The target is the syntrophin C-terminal PH domain-containing protein from Strongyloidea.

Target sequence: MLDIFINAYYKSVYAAVIAMQSRTFACSYEGRPSGLVLDIKQGISLYDIPTKSYVWHYRFRDLHSSADDGKVHVLLMFKDERSLNPGKLEPKDIECDEVLAVAYNIHSFLITKIVAADPDFLKQNPLL

Starting minibinder: MIERMKELVLRKTGYEVKEIIYNKYFALIKVGDGRSLQVIIEPDWTDEDILRSLERLIDARYN

A model of the two together, with the target as the first chain:
Amino acid sequence: MLDIFINAYYKSVYAAVIAMQSRTFACSYEGRPSGLVLDIKQGISLYDIPTKSYVWHYRFRDLHSSADDGKVHVLLMFKDERSLNPGKLEPKDIECDEVLAVAYNIHSFLITKIVAADPDFLKQNPLL
Amino acid sequence: MIERMKELVLRKTGYEVKEIIYNKYFALIKVGDGRSLQVIIEPDWTDEDILRSLERLIDARYN
Repeated sequence: MLDIFINAYYKSVYAAVIAMQSRTFACSYEGRPSGLVLDIKQGISLYDIPTKSYVWHYRFRDLHSSADDGKVHVLLMFKDERSLNPGKLEPKDIECDEVLAVAYNIHSFLITKIVAADPDFLKQNPLL
Repeated sequence: MIERMKELVLRKTGYEVKEIIYNKYFALIKVGDGRSLQVIIEPDWTDEDILRSLERLIDARYN
């Protein structure tokens, strides 16, 4: 996943992400059918299909870390500025058949934000 | 730092790091069990802050 060929792949996904500006993945959250929405401007949101409403919303700058198992599980760790406990992280455990695509798209949105703030980033980091 | 992150992952998980991309904005780590870990780095973080963040993610994912 993390080699020279993956850098070429991320450049291709980066171009597709910019053109779309938003991507939604069918998933499950706390056992409920849901949509994980990645939006370049609005950030990361979870839409609950049964109630037709958003359960949570975070900006990309609120993302502390993420992990996936390469199979069906994605863990997103968000900083919650509304928490009364300093440094508390909000874990979001998501089940999705397209785990690798979710991971690549989260990373691609992150790279898009970095390049917007640091235009020389890709020249300095060729193994992305 | 790369060797320190590899040592931390091995110590905490028992699996070797297969691949790692590390720069001033993030660390992206492929673990030998097939898992991937991503830590997003804040501008004023020290090496210790990065390692602490990685450890929190490992604990959350593996425990």

Every structure and binding outcome here is a prediction from a modelled interface, not a measurement.

Phe26→Tyr, in the binder's second strand, raised the predicted affinity. The phenylalanine had sat against the target's His107, Ile111, Ile114 and Phe121. Tyrosine kept that packing, extended it to Leu110 and hydrogen-bonded to His107, so its hydroxyl seemed well suited to the polar edge of a hydrophobic patch. This mutant became the parent sequence.

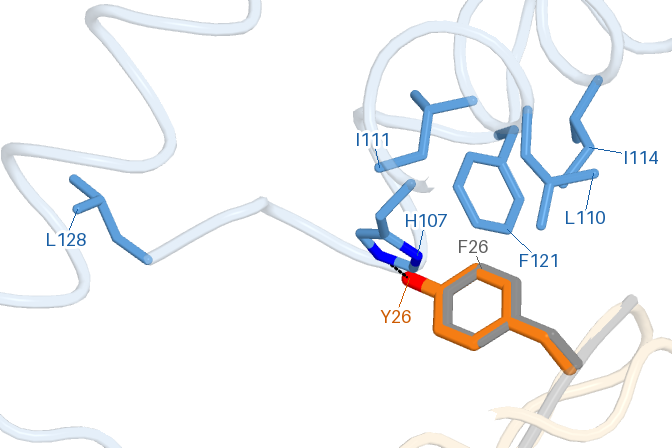
Phe26→Tyr among the target's His107, Leu110, Ile111, Ile114 and Phe121, with the old side chain gray, the new one orange and target residues blue. Only one of the repeated predictions is pictured each time, with dashes for its possible hydrogen bonds; a bond that most other predictions lack is treated as absent in the text.

With Arg56→Glu in its second helix, the binder was predicted to be about as tight a partner as the parent sequence. Glutamate still lay against the target's Leu89 but gave up arginine's hydrogen bond to the Gly87 backbone. Elsewhere, the binder's Glu42 lost its salt bridge to the target's Lys79 and Trp45 gained packing on the target's His64, so losses and gains may have balanced. The replacement was not kept.

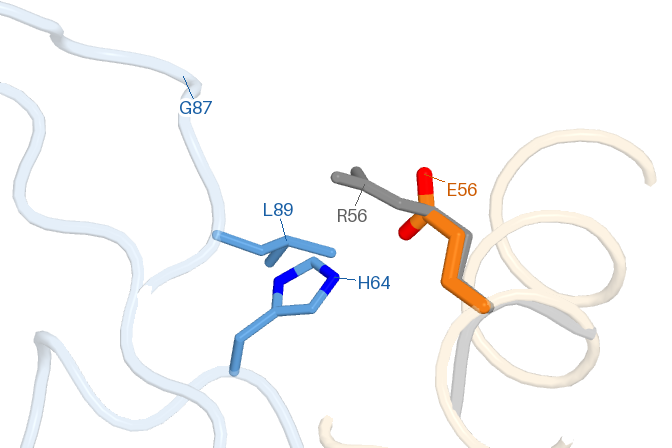
Arg56→Glu near the target's His64, Gly87 and Leu89.

As for Tyr26→Lys, the mutant was predicted to bind far more loosely than the parent sequence. Lysine still hydrogen-bonded to the target's His107, but all the ring's packing disappeared, as did the contacts of the binder's Leu28 and Gln38 with that histidine. A flexible, charged chain was apparently no substitute for an aromatic face on this patch.

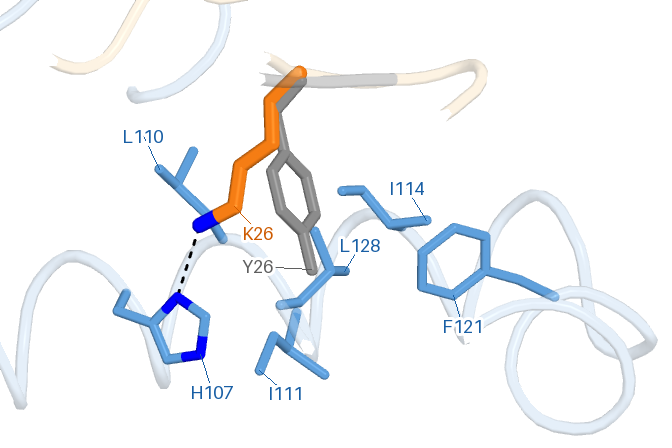
Tyr26→Lys beside the target's His107, Leu110, Ile111, Ile114 and Phe121.

Tyr25→Met, in the adjoining binder loop, was strongly unfavorable for predicted binding. Tyrosine had rested on the target's Ile114, Asp118 and Phe121 while hydrogen-bonding to Asp118. Methionine reached Ile111, Ile114 and Phe121 but offered the aspartate nothing. The binder's Tyr26 also slipped off the target's Leu110 and Ile114, suggesting that the two rings seated together.

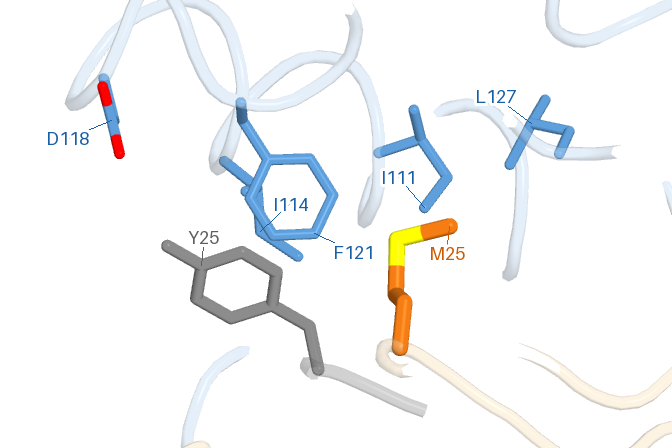
Tyr25→Met with the target's Ile111, Ile114, Asp118 and Phe121.

The binder was next changed by Tyr25→Leu, and a large impairment of predicted binding followed. Leucine kept the packing on the target's Ile114 and Phe121, but again the Asp118 hydrogen bond went and the binder's Tyr26 left Ile114. Taken with methionine, this implied that the position needed the ring, its hydroxyl or both.

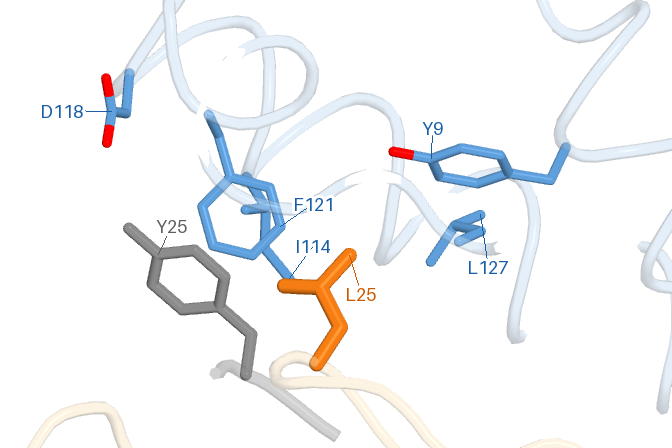
Tyr25→Leu with the target's Ile114, Asp118 and Phe121.

Leu57→Gln, in the binder's second helix, sharply lowered the predicted affinity. Leucine had covered Ser65, Ser66 and Ala67 on a target strand. Glutamine hydrogen-bonded to Ser65 and the Ser66 backbone but packed only on Ser65. Burying an amide costs it its water, and the new bonds probably did not repay both that and the lost nonpolar cover.

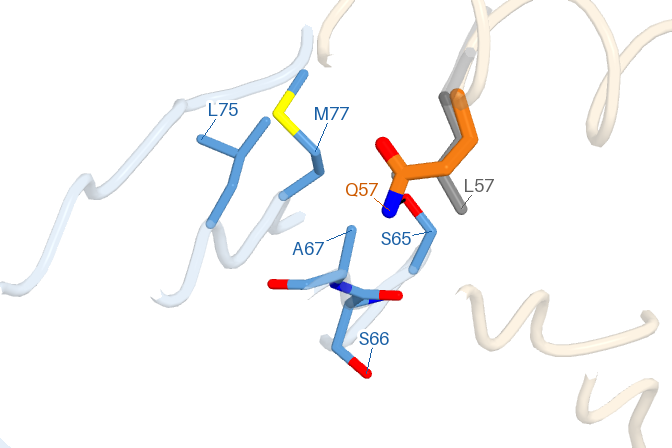
Leu57→Gln over the target's Ser65, Ser66 and Ala67.

Carrying Ser36→Leu in its third strand, the binder was expected to be a looser partner than the parent sequence. The backbone hydrogen bond to the target's Asp68 survived, and leucine added packing on the target's Phe5. Those contacts did not explain the loss, though a bulky nonpolar group may have been awkward beside the aspartate.

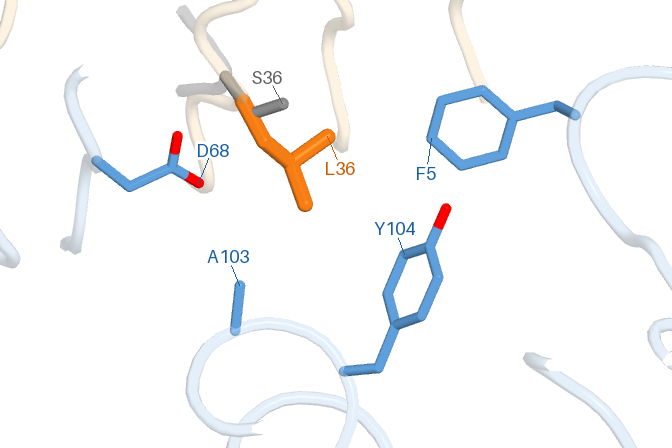
Ser36→Leu near the target's Phe5 and Asp68.

In the case of Val39→Arg, on the same strand, modelled binding was much looser. Valine had only grazed the target's His64 and Ser65, whereas arginine packed on His64 and hydrogen-bonded to its side chain and backbone. However, the binder's Ser53 lost its own bond to His64, and Gln38 its bond to the target's His107. The long side chain seemed to gain its contacts at its neighbours' expense.

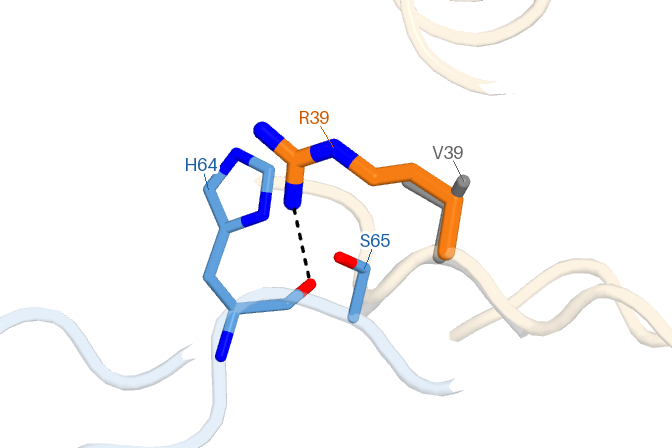
Val39→Arg beside the target's His64 and Ser65.

Leu28→Tyr, in the binder's second strand, was unfavorable for predicted binding. Leucine had leaned on the target's His107, while tyrosine found no lasting contact with the target. Perhaps the larger, stiffer side chain could not settle into the same space.

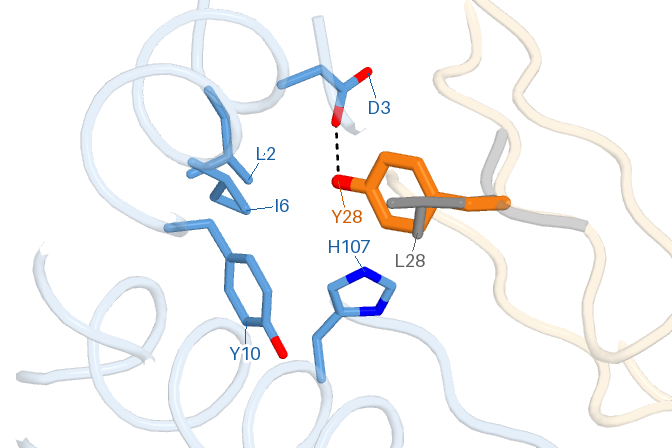
Leu28→Tyr near the target's Ile6, Tyr10 and His107.

Leu37→Thr altered the binder's third strand, and what followed was an impairment of predicted binding. Both side chains only brushed the target's Ser66 and Ala67, but the binder's Gln38 lost its side-chain hydrogen bond to Ser66. Leucine may have mattered indirectly, by holding the strand in position. The parent sequence still carried Phe26→Tyr alone.

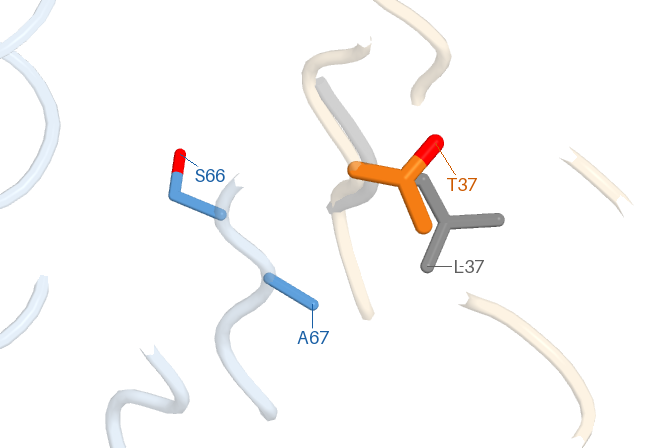
Leu37→Thr beside the target's Ser66 and Ala67.

Glu19→Arg, in the binder's first strand, increased the predicted affinity. Glutamate had packed on the target's Leu2 and, in the starting model, lay close to the similarly charged Asp3. Arginine made no persistent target contact in this model, and some contacts elsewhere lapsed, so relief of charge repulsion was the likeliest explanation. The replacement joined Phe26→Tyr in the parent sequence.

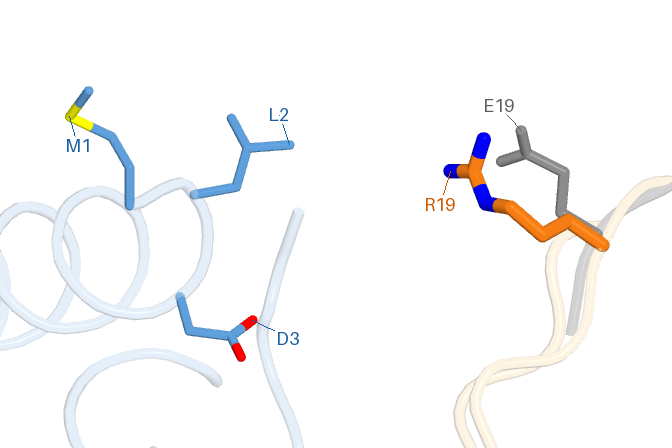
Glu19→Arg near the target's Met1, Leu2 and Asp3.

With Gly34→Lys engineered into a binder loop, the target was predicted to find an essentially unchanged partner. Glycine had skimmed the target's Asp68, Asp69 and Gly70, and lysine similarly skimmed Asp68, Gly70 and Leu100 without forming a salt bridge. The binder's Ser36 and Gln38 picked up hydrogen bonds, to no evident benefit, and the parent sequence was retained.

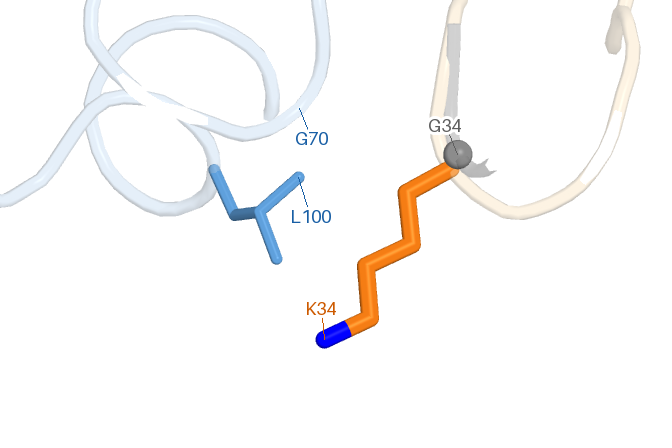
Gly34→Lys near the target's Gly70 and Leu100.

Turning to Asn23→Asp, in the binder's first strand, the mutant was computed to bind far more loosely. Asparagine had touched the target's Phe121 and Asn125, and aspartate kept only Phe121. That small difference hardly accounted for the drop. Since the two side chains are nearly the same shape, a negative charge against an aromatic surface was the more plausible cause.

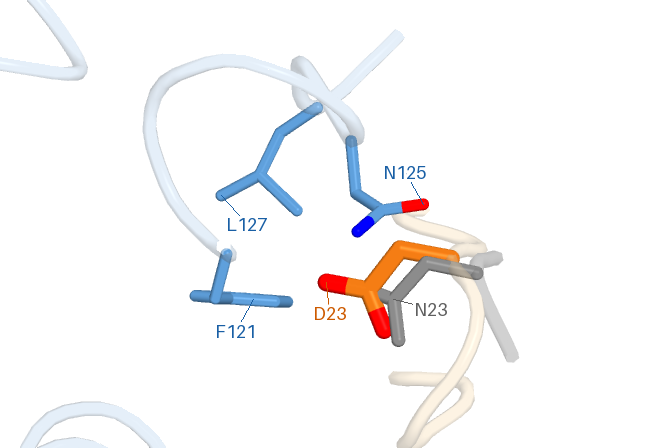
Asn23→Asp with the target's Phe121, Asn125 and Leu127.

Glu42→Lys, in the loop after the binder's third strand, had little effect on predicted binding. The salt bridge to the target's Lys79 gave way to a hydrogen bond with the backbone of the target's Arg61. The bridge thus appeared replaceable, as exposed ion pairs often are, but there was no gain to carry forward.

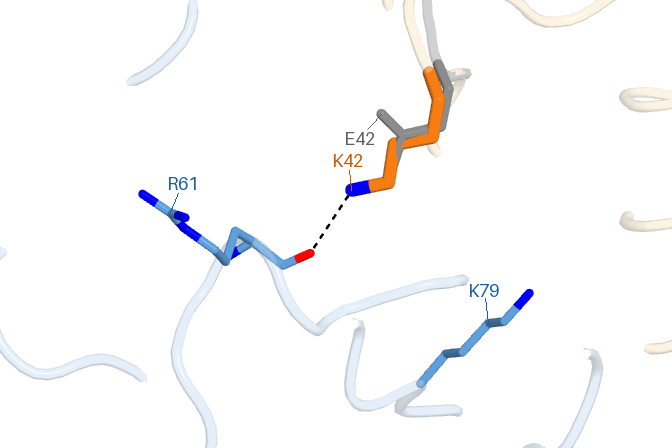
Glu42→Lys near the target's Arg61 and Lys79.

The binder's second helix was changed by Leu57→Ile, with no net effect on predicted binding. Isoleucine preserved the cover over the target's Ser65, Ser66 and Ala67 and also reached Leu75. Set against the glutamine mutant, this suggested that nonpolar character counted for more than exact branching. Leucine stayed in the parent sequence.

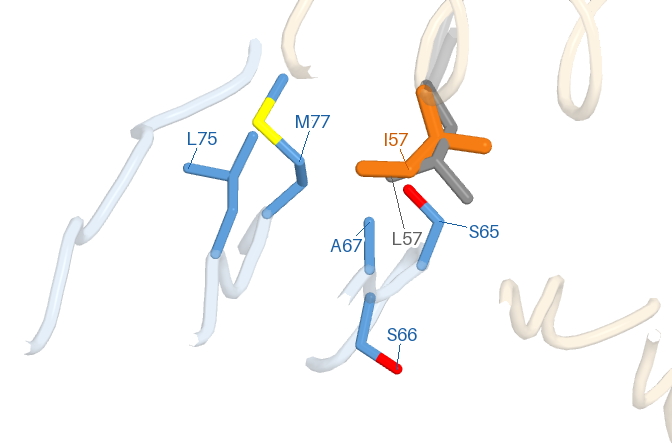
Leu57→Ile over the target's Ser65, Ser66, Ala67 and Leu75.

Ser36→Ile cut the predicted affinity steeply. The backbone bond to the target's Asp68 held and neighbouring binder residues even gained contacts, so the contacts again gave no explanation. With leucine also disfavored, this strand position seemed to prefer something small or polar, and branching close to the backbone may have made matters worse.

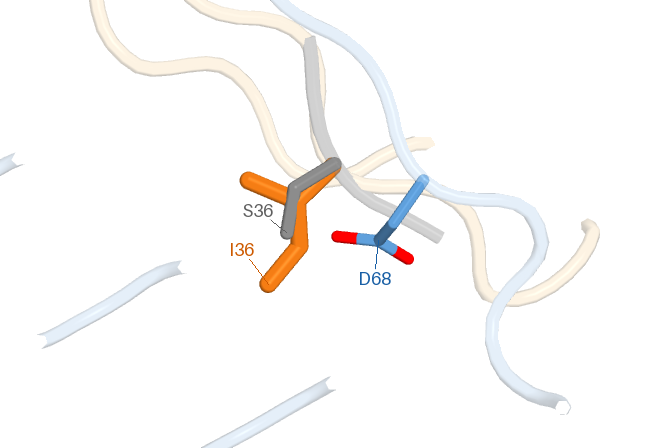
Ser36→Ile beside the target's Asp68.

With Gln38→Arg in its third strand, the binder was predicted to be a tighter partner. Glutamine had paired through its backbone with the target's Ser66 and hydrogen-bonded to His107. Arginine did both, added a side-chain bond to Ser66 and packed on His107, its length apparently helping it bridge the target's strand and helix. The binder's Arg19 and Tyr26 also gained hydrogen bonds to the backbone of the target's Leu128 and Leu127, respectively. This mutant became the parent sequence.

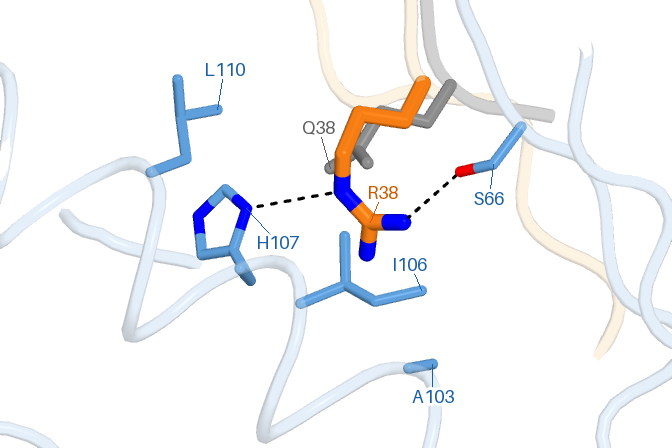
Gln38→Arg among the target's Ser66, Ile106, His107 and Leu110.

As for Arg56→Thr, the mutant was expected to bind much like the parent sequence and was not kept. The shorter side chain lost the hydrogen bond to the target's Gly87 backbone and scarcely reached Leu89. Like the glutamate mutant, it suggested that this helix position contributed little.

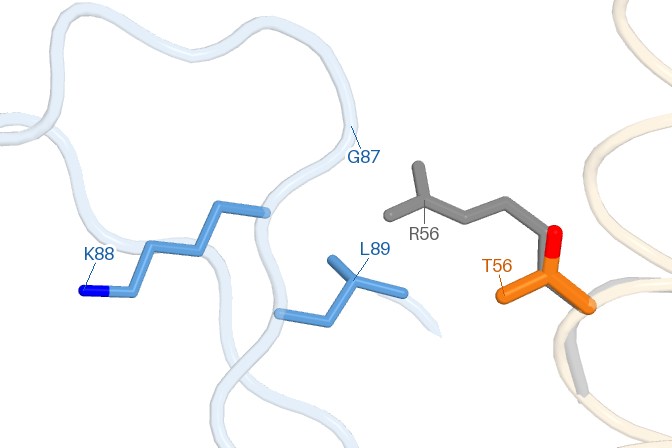
Arg56→Thr near the target's Gly87, Lys88 and Leu89.

Glu42→Arg was about neutral for predicted binding. Arginine exchanged the salt bridge with the target's Lys79 for hydrogen bonds to the backbone of the target's Arg61 and Leu63. As with lysine, one polar contact seemed able to stand in for another in this loop, and glutamate was left in place.

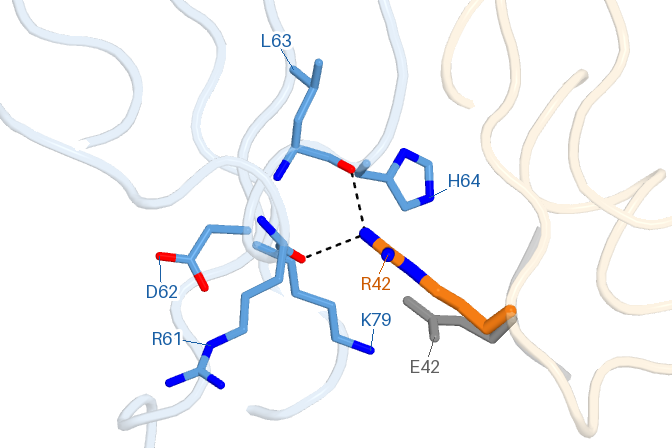
Glu42→Arg near the target's Arg61, Leu63 and Lys79.

The best design overall carried Glu19→Arg/Phe26→Tyr/Gln38→Arg and was predicted to bind far better than the starting minibinder. Its interface was modelled with confidence, and in it the binder's Arg19 formed a salt bridge with the target's Asp3.

Final sequence: MIERMKELVLRKTGYEVKRIIYNKYYALIKVGDGRSLRVIIEPDWTDEDILRSLERLIDARYN

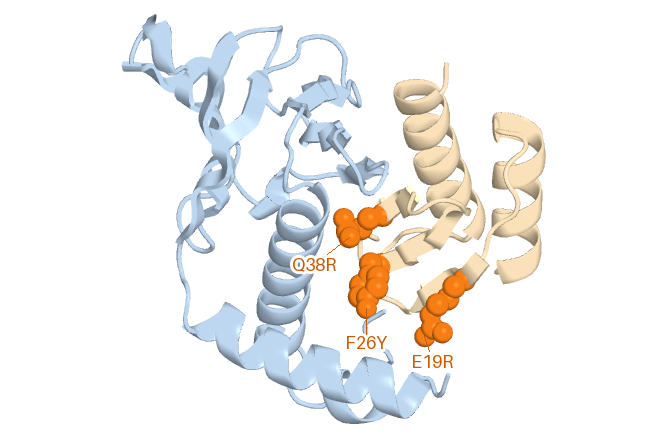
The whole final complex, with the target pale blue, the binder pale orange and the side chains that differ from the start as orange spheres.

The predictions favored a binder that paired its third strand with the target's His64, Ser66 and Asp68 while covering the helical patch of His107, Leu110, Ile111, Ile114 and Phe121. On the binder, that meant tyrosines at 25 and 26, combining aromatic packing with hydrogen bonds, and arginine at 38 to span the target's Ser66 and His107. They also favored arginine over glutamate at 19, near the target's Asp3, leucine or isoleucine at 57, neutral asparagine at 23, and leucines at 28 and 37. Binder positions 34, 42 and 56 tolerated the replacements tried. The changes to avoid, by these predictions, were removing either tyrosine ring, or introducing a negative charge at 23, a polar amide at 57, a bulky hydrophobe at 36 or an arginine at 39.